Engineer: The target is a MaoC-like domain-containing protein from Saprolegniaceae: MQRWTHAGRRAIHVVGSLTEVPKGVLPNVGVGAEIHHTFTPADVAAFATLTGDTNPLHLDADFCATTVFKRPVVHGILCSALFPTVFGATIPGCVYVSQNLRFHKPIFVGDPLKIRIEVTEVKERVRLLTCATECFNADGEVAISGEAKVLITKLSQ

The starting design is a 65-residue minibinder: NNLSPAARRQLAALIEALEQNKKVYAQAKAAKKTGDKEYLMSDAEIEEVKQLIEVLKGAIVAVLQ

Here is the predicted structure of the unmutated complex.
């Protein structure tokens, strides 16, 4: 289990077989990692301020009560930013090559979520990993799915 | 020099990765001509290696800034 802080502010608990891969060793297909996280209203407000995405769907409970969601929804992109967070925690120095994303269901502000990554392909000669990336809502349903490609340098392992 | 020891190690690792991907690309291009099955890659795979080369060049530039 790995824990660190960025700029001394945040601790992330990563678990899974990817955390056990020795430095300098390419992981096998099927190796993975996950975290649990909860975005607070303050987190979502900070992201809205940082990016300018102030859609009331993310910020205004009274507005949300009139929608089919009924509750504020975390920005899908904010949830997805946890994918590179897990990669950085487990494979420091890896090069993030690409990411695709599909948004299926909301993640509600204040609800717990789970992020999972799993290695689905390893191209050894170029040291490229293809990983499934998923975010699960509080009910255990896949809310966000996608695929990441990351390049592992000798420094990253 | 302006680079920290950690940045120097990162740069060396990126350059090594770039050299390896260039080698893989050259081997795959040659195999298209000769039919050498050991190094043969699909057009899509060759394009992916080309993309990796460009990503690595960008990462090296970013470390130097």

How does it sit?

Analyst: Every structure and binding effect here is computed rather than measured. On the binder's first helix, Ala13 meets target Leu155, Glu16 pairs with Lys154, and Gln20, Asn21 and Val24 gather around target Arg125 and Val126. On its second helix, Leu52 and its neighbours cover a hydrophobic target patch of Val97, Val126, Leu128 and Leu151, while Glu48 pairs with target Lys123 and Lys149.

Engineer: How do arginine in place of Glu38 and phenylalanine in place of Val55 alter recognition? Glu38, in the binder's loop, grazes target Arg125, and Val55 rests on target Val97.

Analyst: Predicted recognition worsens, and no reliable binding arrangement emerges. The ring may crowd Val97, or the arginine may repel Arg125, but their effects can't be separated.

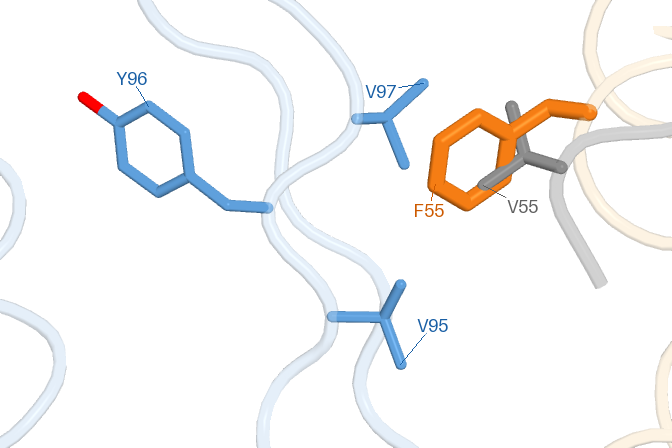
Phenylalanine (orange) in place of Val55 (gray), with target Val95, Tyr96 and Val97 in blue. Each close-up shows one of several predicted models, with close polar atoms joined by dashes; the discussion ignores those that don't recur across predictions.

Engineer: Asn21 touches target Val126, and Leu56 touches target Leu151. Would serine in place of Asn21 and glutamate in place of Leu56 give a firmer hold?

Analyst: No, the modelled hold is about as firm. Serine only brushes Val126, and Ala13 loses target Leu155. Glutamate still meets Leu151, perhaps through its carbon stem. Neither change is kept.

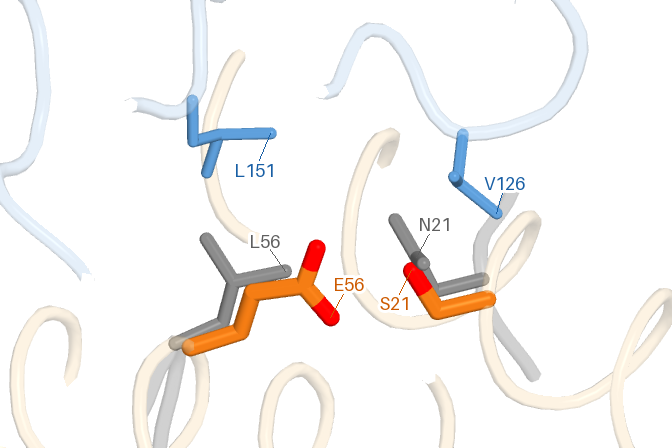
Serine in place of Asn21 and glutamate in place of Leu56, with target Val126 and Leu151.

Engineer: What is the expected effect of leucine in place of Ala17? That first-helix alanine scarcely reaches target Leu151 and Thr153.

Analyst: It is expected to enhance binding greatly, and this design becomes the parent sequence. Leucine packs against target Arg127, Leu151 and Thr153, probably filling space that alanine leaves empty. Asn21 gains a hydrogen bond to the backbone of target Val126 and Ala59 meets target Val95, though Ala13 loses Leu155.

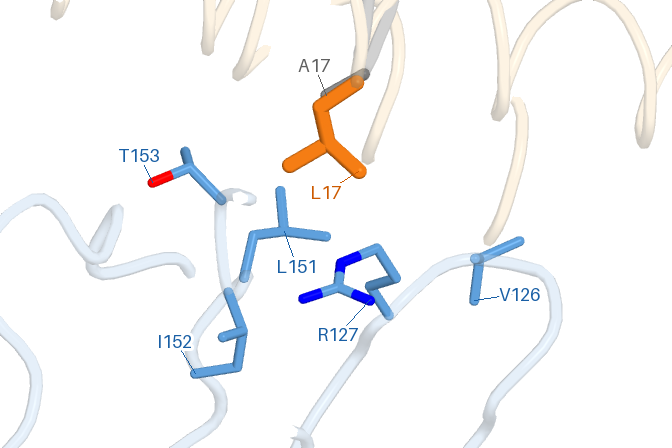
Leucine in place of Ala17, with target Arg127, Leu151 and Thr153.

Engineer: Ala59, on the second helix, now lies against target Val95. Does glutamine in its place help, or is it a liability?

Analyst: Neither; it's predicted to be neutral. Glutamine keeps the same contact and its amide finds no partner, so alanine stays.

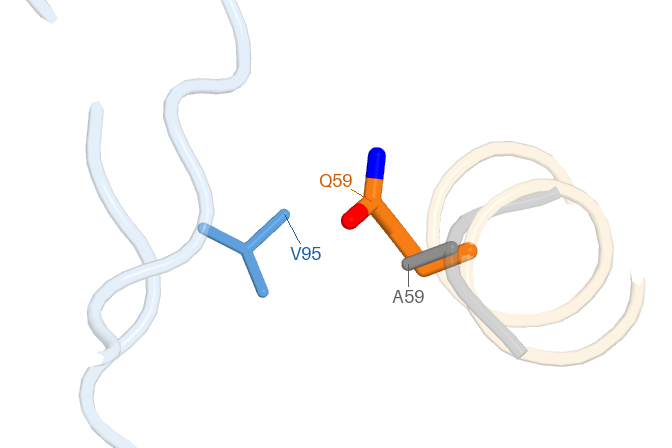
Glutamine in place of Ala59, with target Val95.

Engineer: What happens with tyrosine in place of Asn21, which bonds to target Val126, and tryptophan in place of Glu38, which skims target Arg125?

Analyst: Predicted binding deteriorates sharply, with no dependable placement of the binder. Tyrosine may be too large for asparagine's niche, though the tryptophan could also contribute.

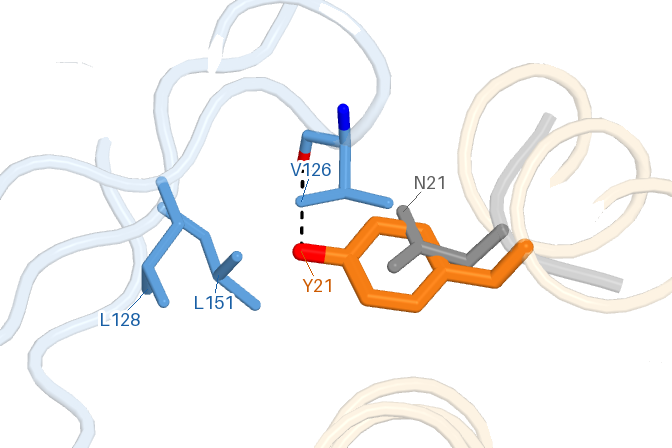
Tyrosine in place of Asn21, with target Val126, Leu128 and Leu151.

Engineer: Glu48 pairs with the target's lysines, and Leu52 covers its hydrophobic patch. How do valine in place of Glu48 and proline in place of Leu52 alter recognition?

Analyst: Computed recognition becomes far worse, and the binder's position is uncertain. Valine cannot form salt bridges and proline tends to break helices, so either could be responsible.

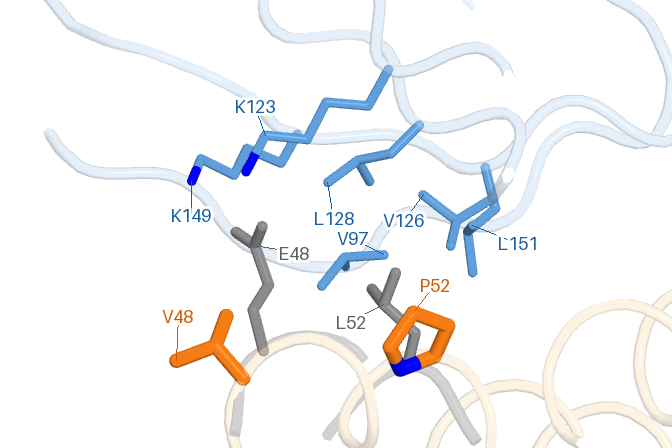
Valine in place of Glu48 and proline in place of Leu52, overlaid on the parent's pose, with target Val97, Lys123, Val126, Leu128, Lys149 and Leu151.

Engineer: With only tryptophan in place of Glu48, the partner of target Lys123 and Lys149, would the binder hold more firmly?

Analyst: No, it is predicted to hold far less firmly, and no convincing complex forms. This isolates position 48 and suggests that the lysines need an acidic partner, that the site cannot take a large ring, or both.

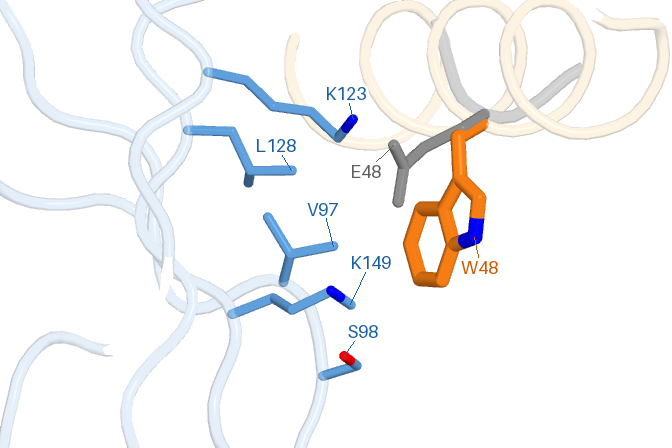
Tryptophan in place of Glu48, with target Lys123, Leu128 and Lys149.

Engineer: In the parent sequence, Glu16 now only brushes target Lys154. What should I expect from tyrosine in its place?

Analyst: It is expected to diminish binding. The ring lies against Lys154, but Gln20 loses its packing against target Arg127. Giving up a negative charge beside a lysine may cost more than the ring returns.

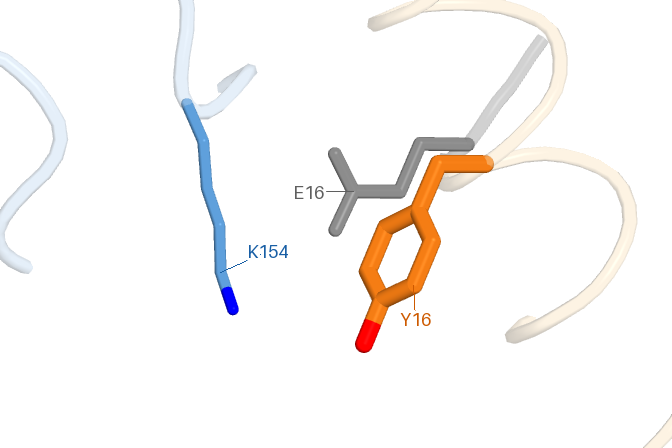
Tyrosine in place of Glu16, with target Lys154.

Engineer: Gln20 hydrogen-bonds to the backbone of target Arg125 and leans on Arg127. Is arginine in its place an improvement or a liability?

Analyst: Neither, by prediction. Arginine bonds to the backbones of target Glu124 and Arg125 and packs against Arg125 and Arg127. It also approaches target Lys154, where repulsion may cancel the gain. Glutamine stays.

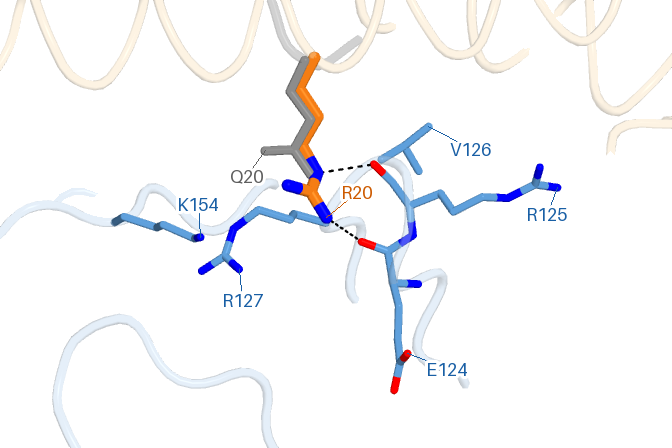
Arginine in place of Gln20, with target Glu124, Arg125, Arg127 and Lys154.

Engineer: What happens with valine in place of Glu38, which grazes target Arg125, and proline in place of Leu52, over the hydrophobic patch?

Analyst: Modelled binding deteriorates greatly. Valine makes no lasting contact. Proline keeps part of the patch, but it and Val49 both lose target Val126, and Ala59 loses Val95. New contacts from binder Glu16, Gln27 and Gln51 don't compensate. A distorted helix would fit both proline designs, though neither tests proline alone.

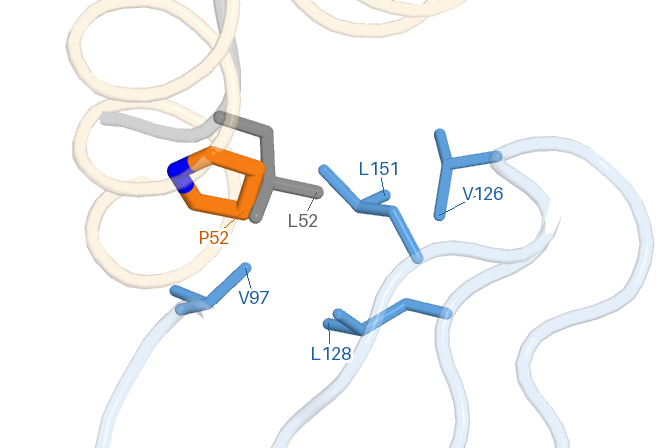
Proline in place of Leu52, with target Val97, Val126, Leu128 and Leu151.

Engineer: How do lysine in place of Ala6 and tyrosine in place of Gln10 alter recognition? Both old residues sit early in the first helix, without stable target contacts.

Analyst: Predicted recognition improves, and both changes enter the parent sequence. Tyrosine hydrogen-bonds to the backbone of target Gly93 and packs against Gly93 and Leu155, while Glu16 regains its salt bridge with Lys154. The new lysine finds no steady partner, so tyrosine is the likelier contributor, although this design doesn't separate them.

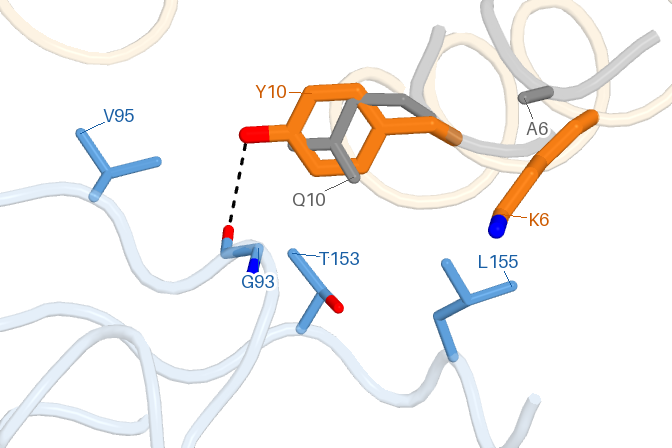
Lysine in place of Ala6 and tyrosine in place of Gln10, with target Gly93, Val95, Thr153 and Leu155.

Engineer: Would the hold be firmer with histidine in place of Tyr10, at that Gly93 and Leu155 site, and valine in place of Gln51, which skims target Val97?

Analyst: No, the computed hold is less firm. Histidine keeps the hydrogen bond but loses the packing, and valine has no stable contact. The bond alone may be insufficient, though valine could share the blame.

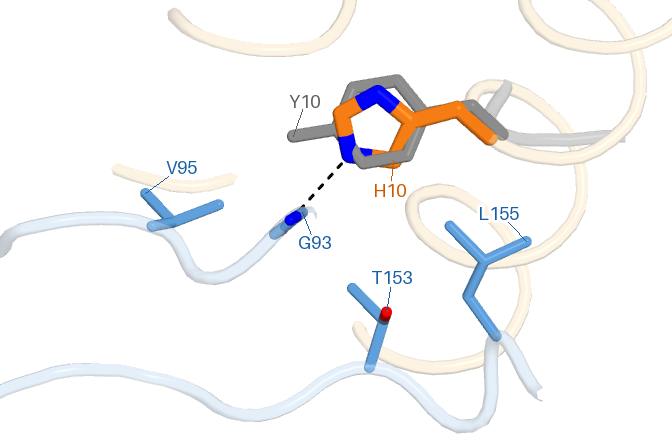
Histidine in place of Tyr10, with target Gly93 and Leu155.

Engineer: Ala59 still touches target Val95. What is expected from glutamine in its place in this parent sequence?

Analyst: It is expected to have no appreciable effect. Glutamine again simply rests on Val95, so its extra length apparently adds nothing, and it isn't kept.

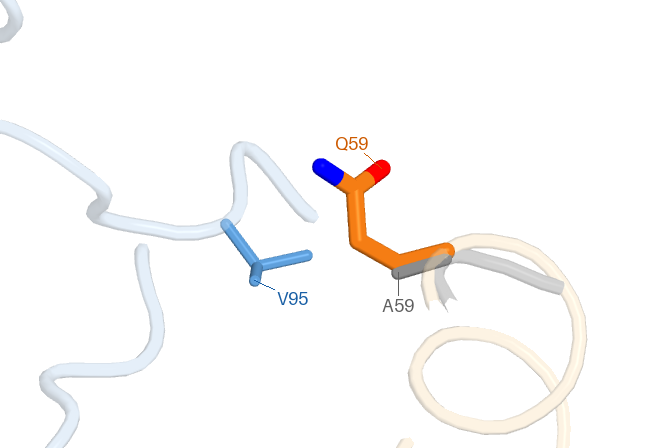
Glutamine in place of Ala59, beside target Val95.

Engineer: Gln20 engages target Arg125 and Arg127, while Gln27 has no regular partner. Do methionine in place of Gln20 and glutamate in place of Gln27 help or hurt?

Analyst: Together they're predicted to be neutral, and neither is kept. Methionine gives up the backbone hydrogen bond but packs against target Arg127 and Lys154, while glutamate forms a salt bridge with Arg125. The gains and the loss may balance.

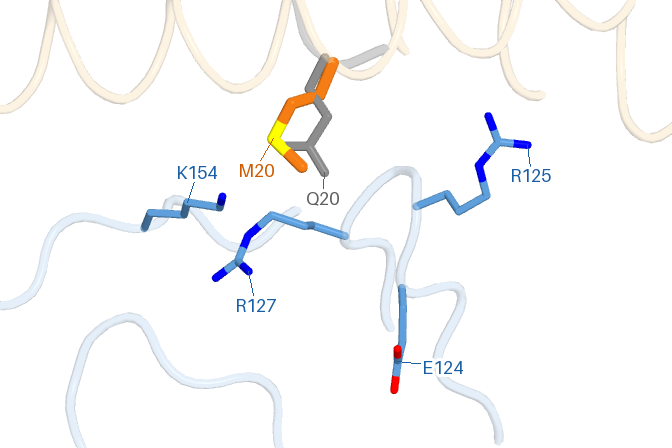
Methionine in place of Gln20, with target Arg125, Arg127 and Lys154.

Engineer: What happens with glutamate in place of Ala44, a second-helix residue with no sustained target contact?

Analyst: Predicted binding stays level, and alanine remains. Glutamate finds no partner either, which suggests that added negative charge does little unless it reaches a basic residue.

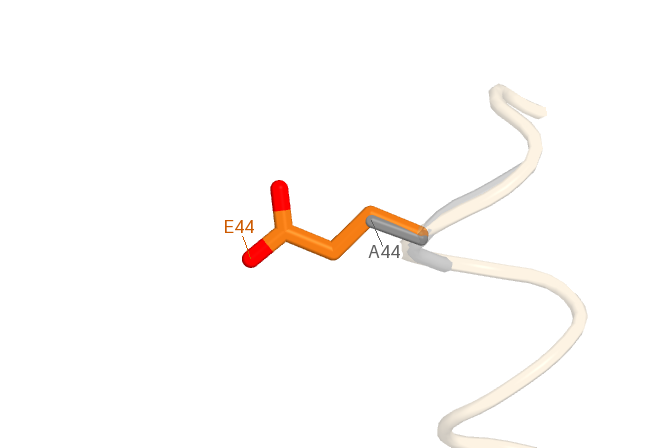
Glutamate in place of Ala44, with no target residue near enough to draw.

Engineer: Leu52 contacts target Val97, Val126, Leu128 and Leu151. How does tyrosine in its place alter recognition?

Analyst: Modelled recognition is essentially unchanged. Tyrosine covers the same residues, Ala13 regains target Leu155, and Glu48 loses its bridge to target Lys149. The patch seems to tolerate a ring without rewarding it, so leucine stays.

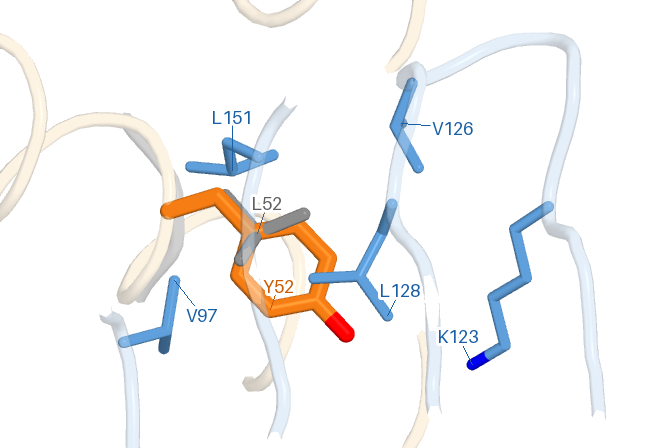
Tyrosine in place of Leu52, with target Val97, Val126, Leu128 and Leu151.

Engineer: Asn21 both touches target Val126 and bonds to its backbone. Would leucine in its place hold more firmly?

Analyst: No, less firmly, by prediction. Leucine still touches Val126 but cannot make the hydrogen bond, and Gln20 loses its packing against target Arg127. Because leucine and asparagine are similar in size, the amide probably matters. The earlier neutral result with serine comes from a parent lacking this bond.

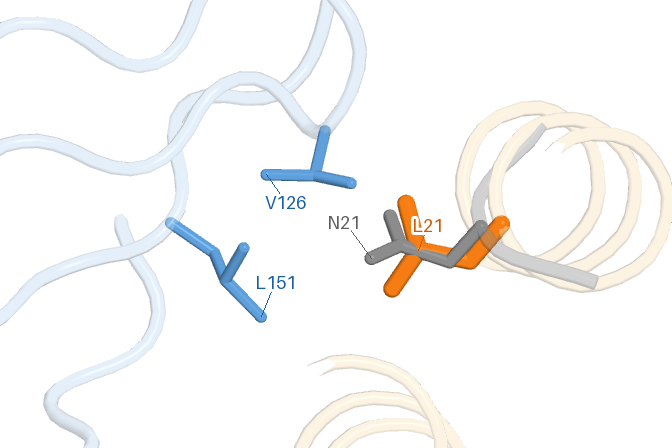
Leucine in place of Asn21, with target Val126 and Leu151.

Engineer: What is the expected effect of isoleucine in place of Tyr10, which bonds to target Gly93 and lies against Gly93 and Leu155?

Analyst: It is expected to diminish binding. Isoleucine loses Gly93 and hardly reaches Leu155. This single change supports a role for tyrosine itself, probably through its combination of reach, ring and hydroxyl.

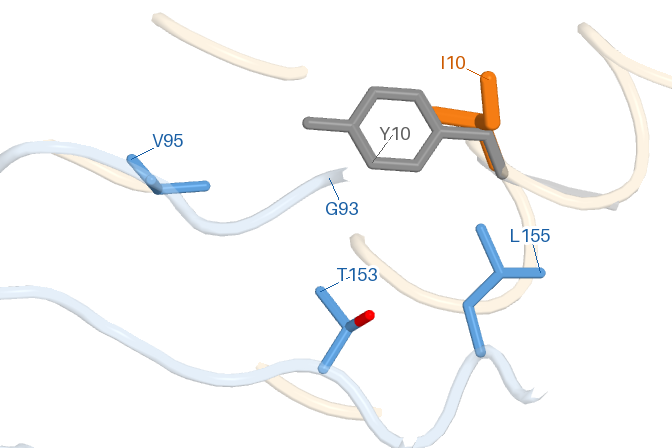
Isoleucine in place of Tyr10, with target Gly93 and Leu155.

Engineer: Which design is best overall?

Analyst: The one with lysine in place of Ala6, tyrosine in place of Gln10 and leucine in place of Ala17. It is predicted to bind far better than the start, with a confidently modelled interface.

Its sequence is: NNLSPKARRYLAALIELLEQNKKVYAQAKAAKKTGDKEYLMSDAEIEEVKQLIEVLKGAIVAVLQ

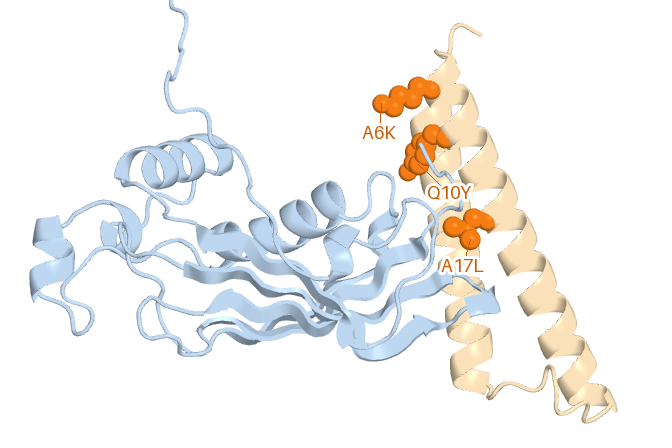
The whole final complex, with the target pale blue, the binder pale orange and the side chains that differ from the start as orange spheres.

Engineer: What does this target want from a binder?

Analyst: The predictions favor a filled hydrophobic centre with well-placed polar contacts around it. At binder position 17, that means a side chain like leucine, long enough to reach target Arg127, Leu151 and Thr153. At 52, leucine or tyrosine covers the hydrophobic patch, flanked by binder Val49, Val55 and Leu56.

Around that centre, they favor tyrosine at 10 and asparagine at 21, which hydrogen-bond to the target backbone at Gly93 and Val126. They also favor glutamate at 48, facing target Lys123 and Lys149, and at 16, facing Lys154. Binder positions 20, 44 and 59 tolerate the alternatives tried without benefiting.

The predictions argue against swapping those glutamates for aromatic rings, losing the hydrogen bond at 21 or shortening the side chain at 10. Proline within the second helix is probably best avoided too.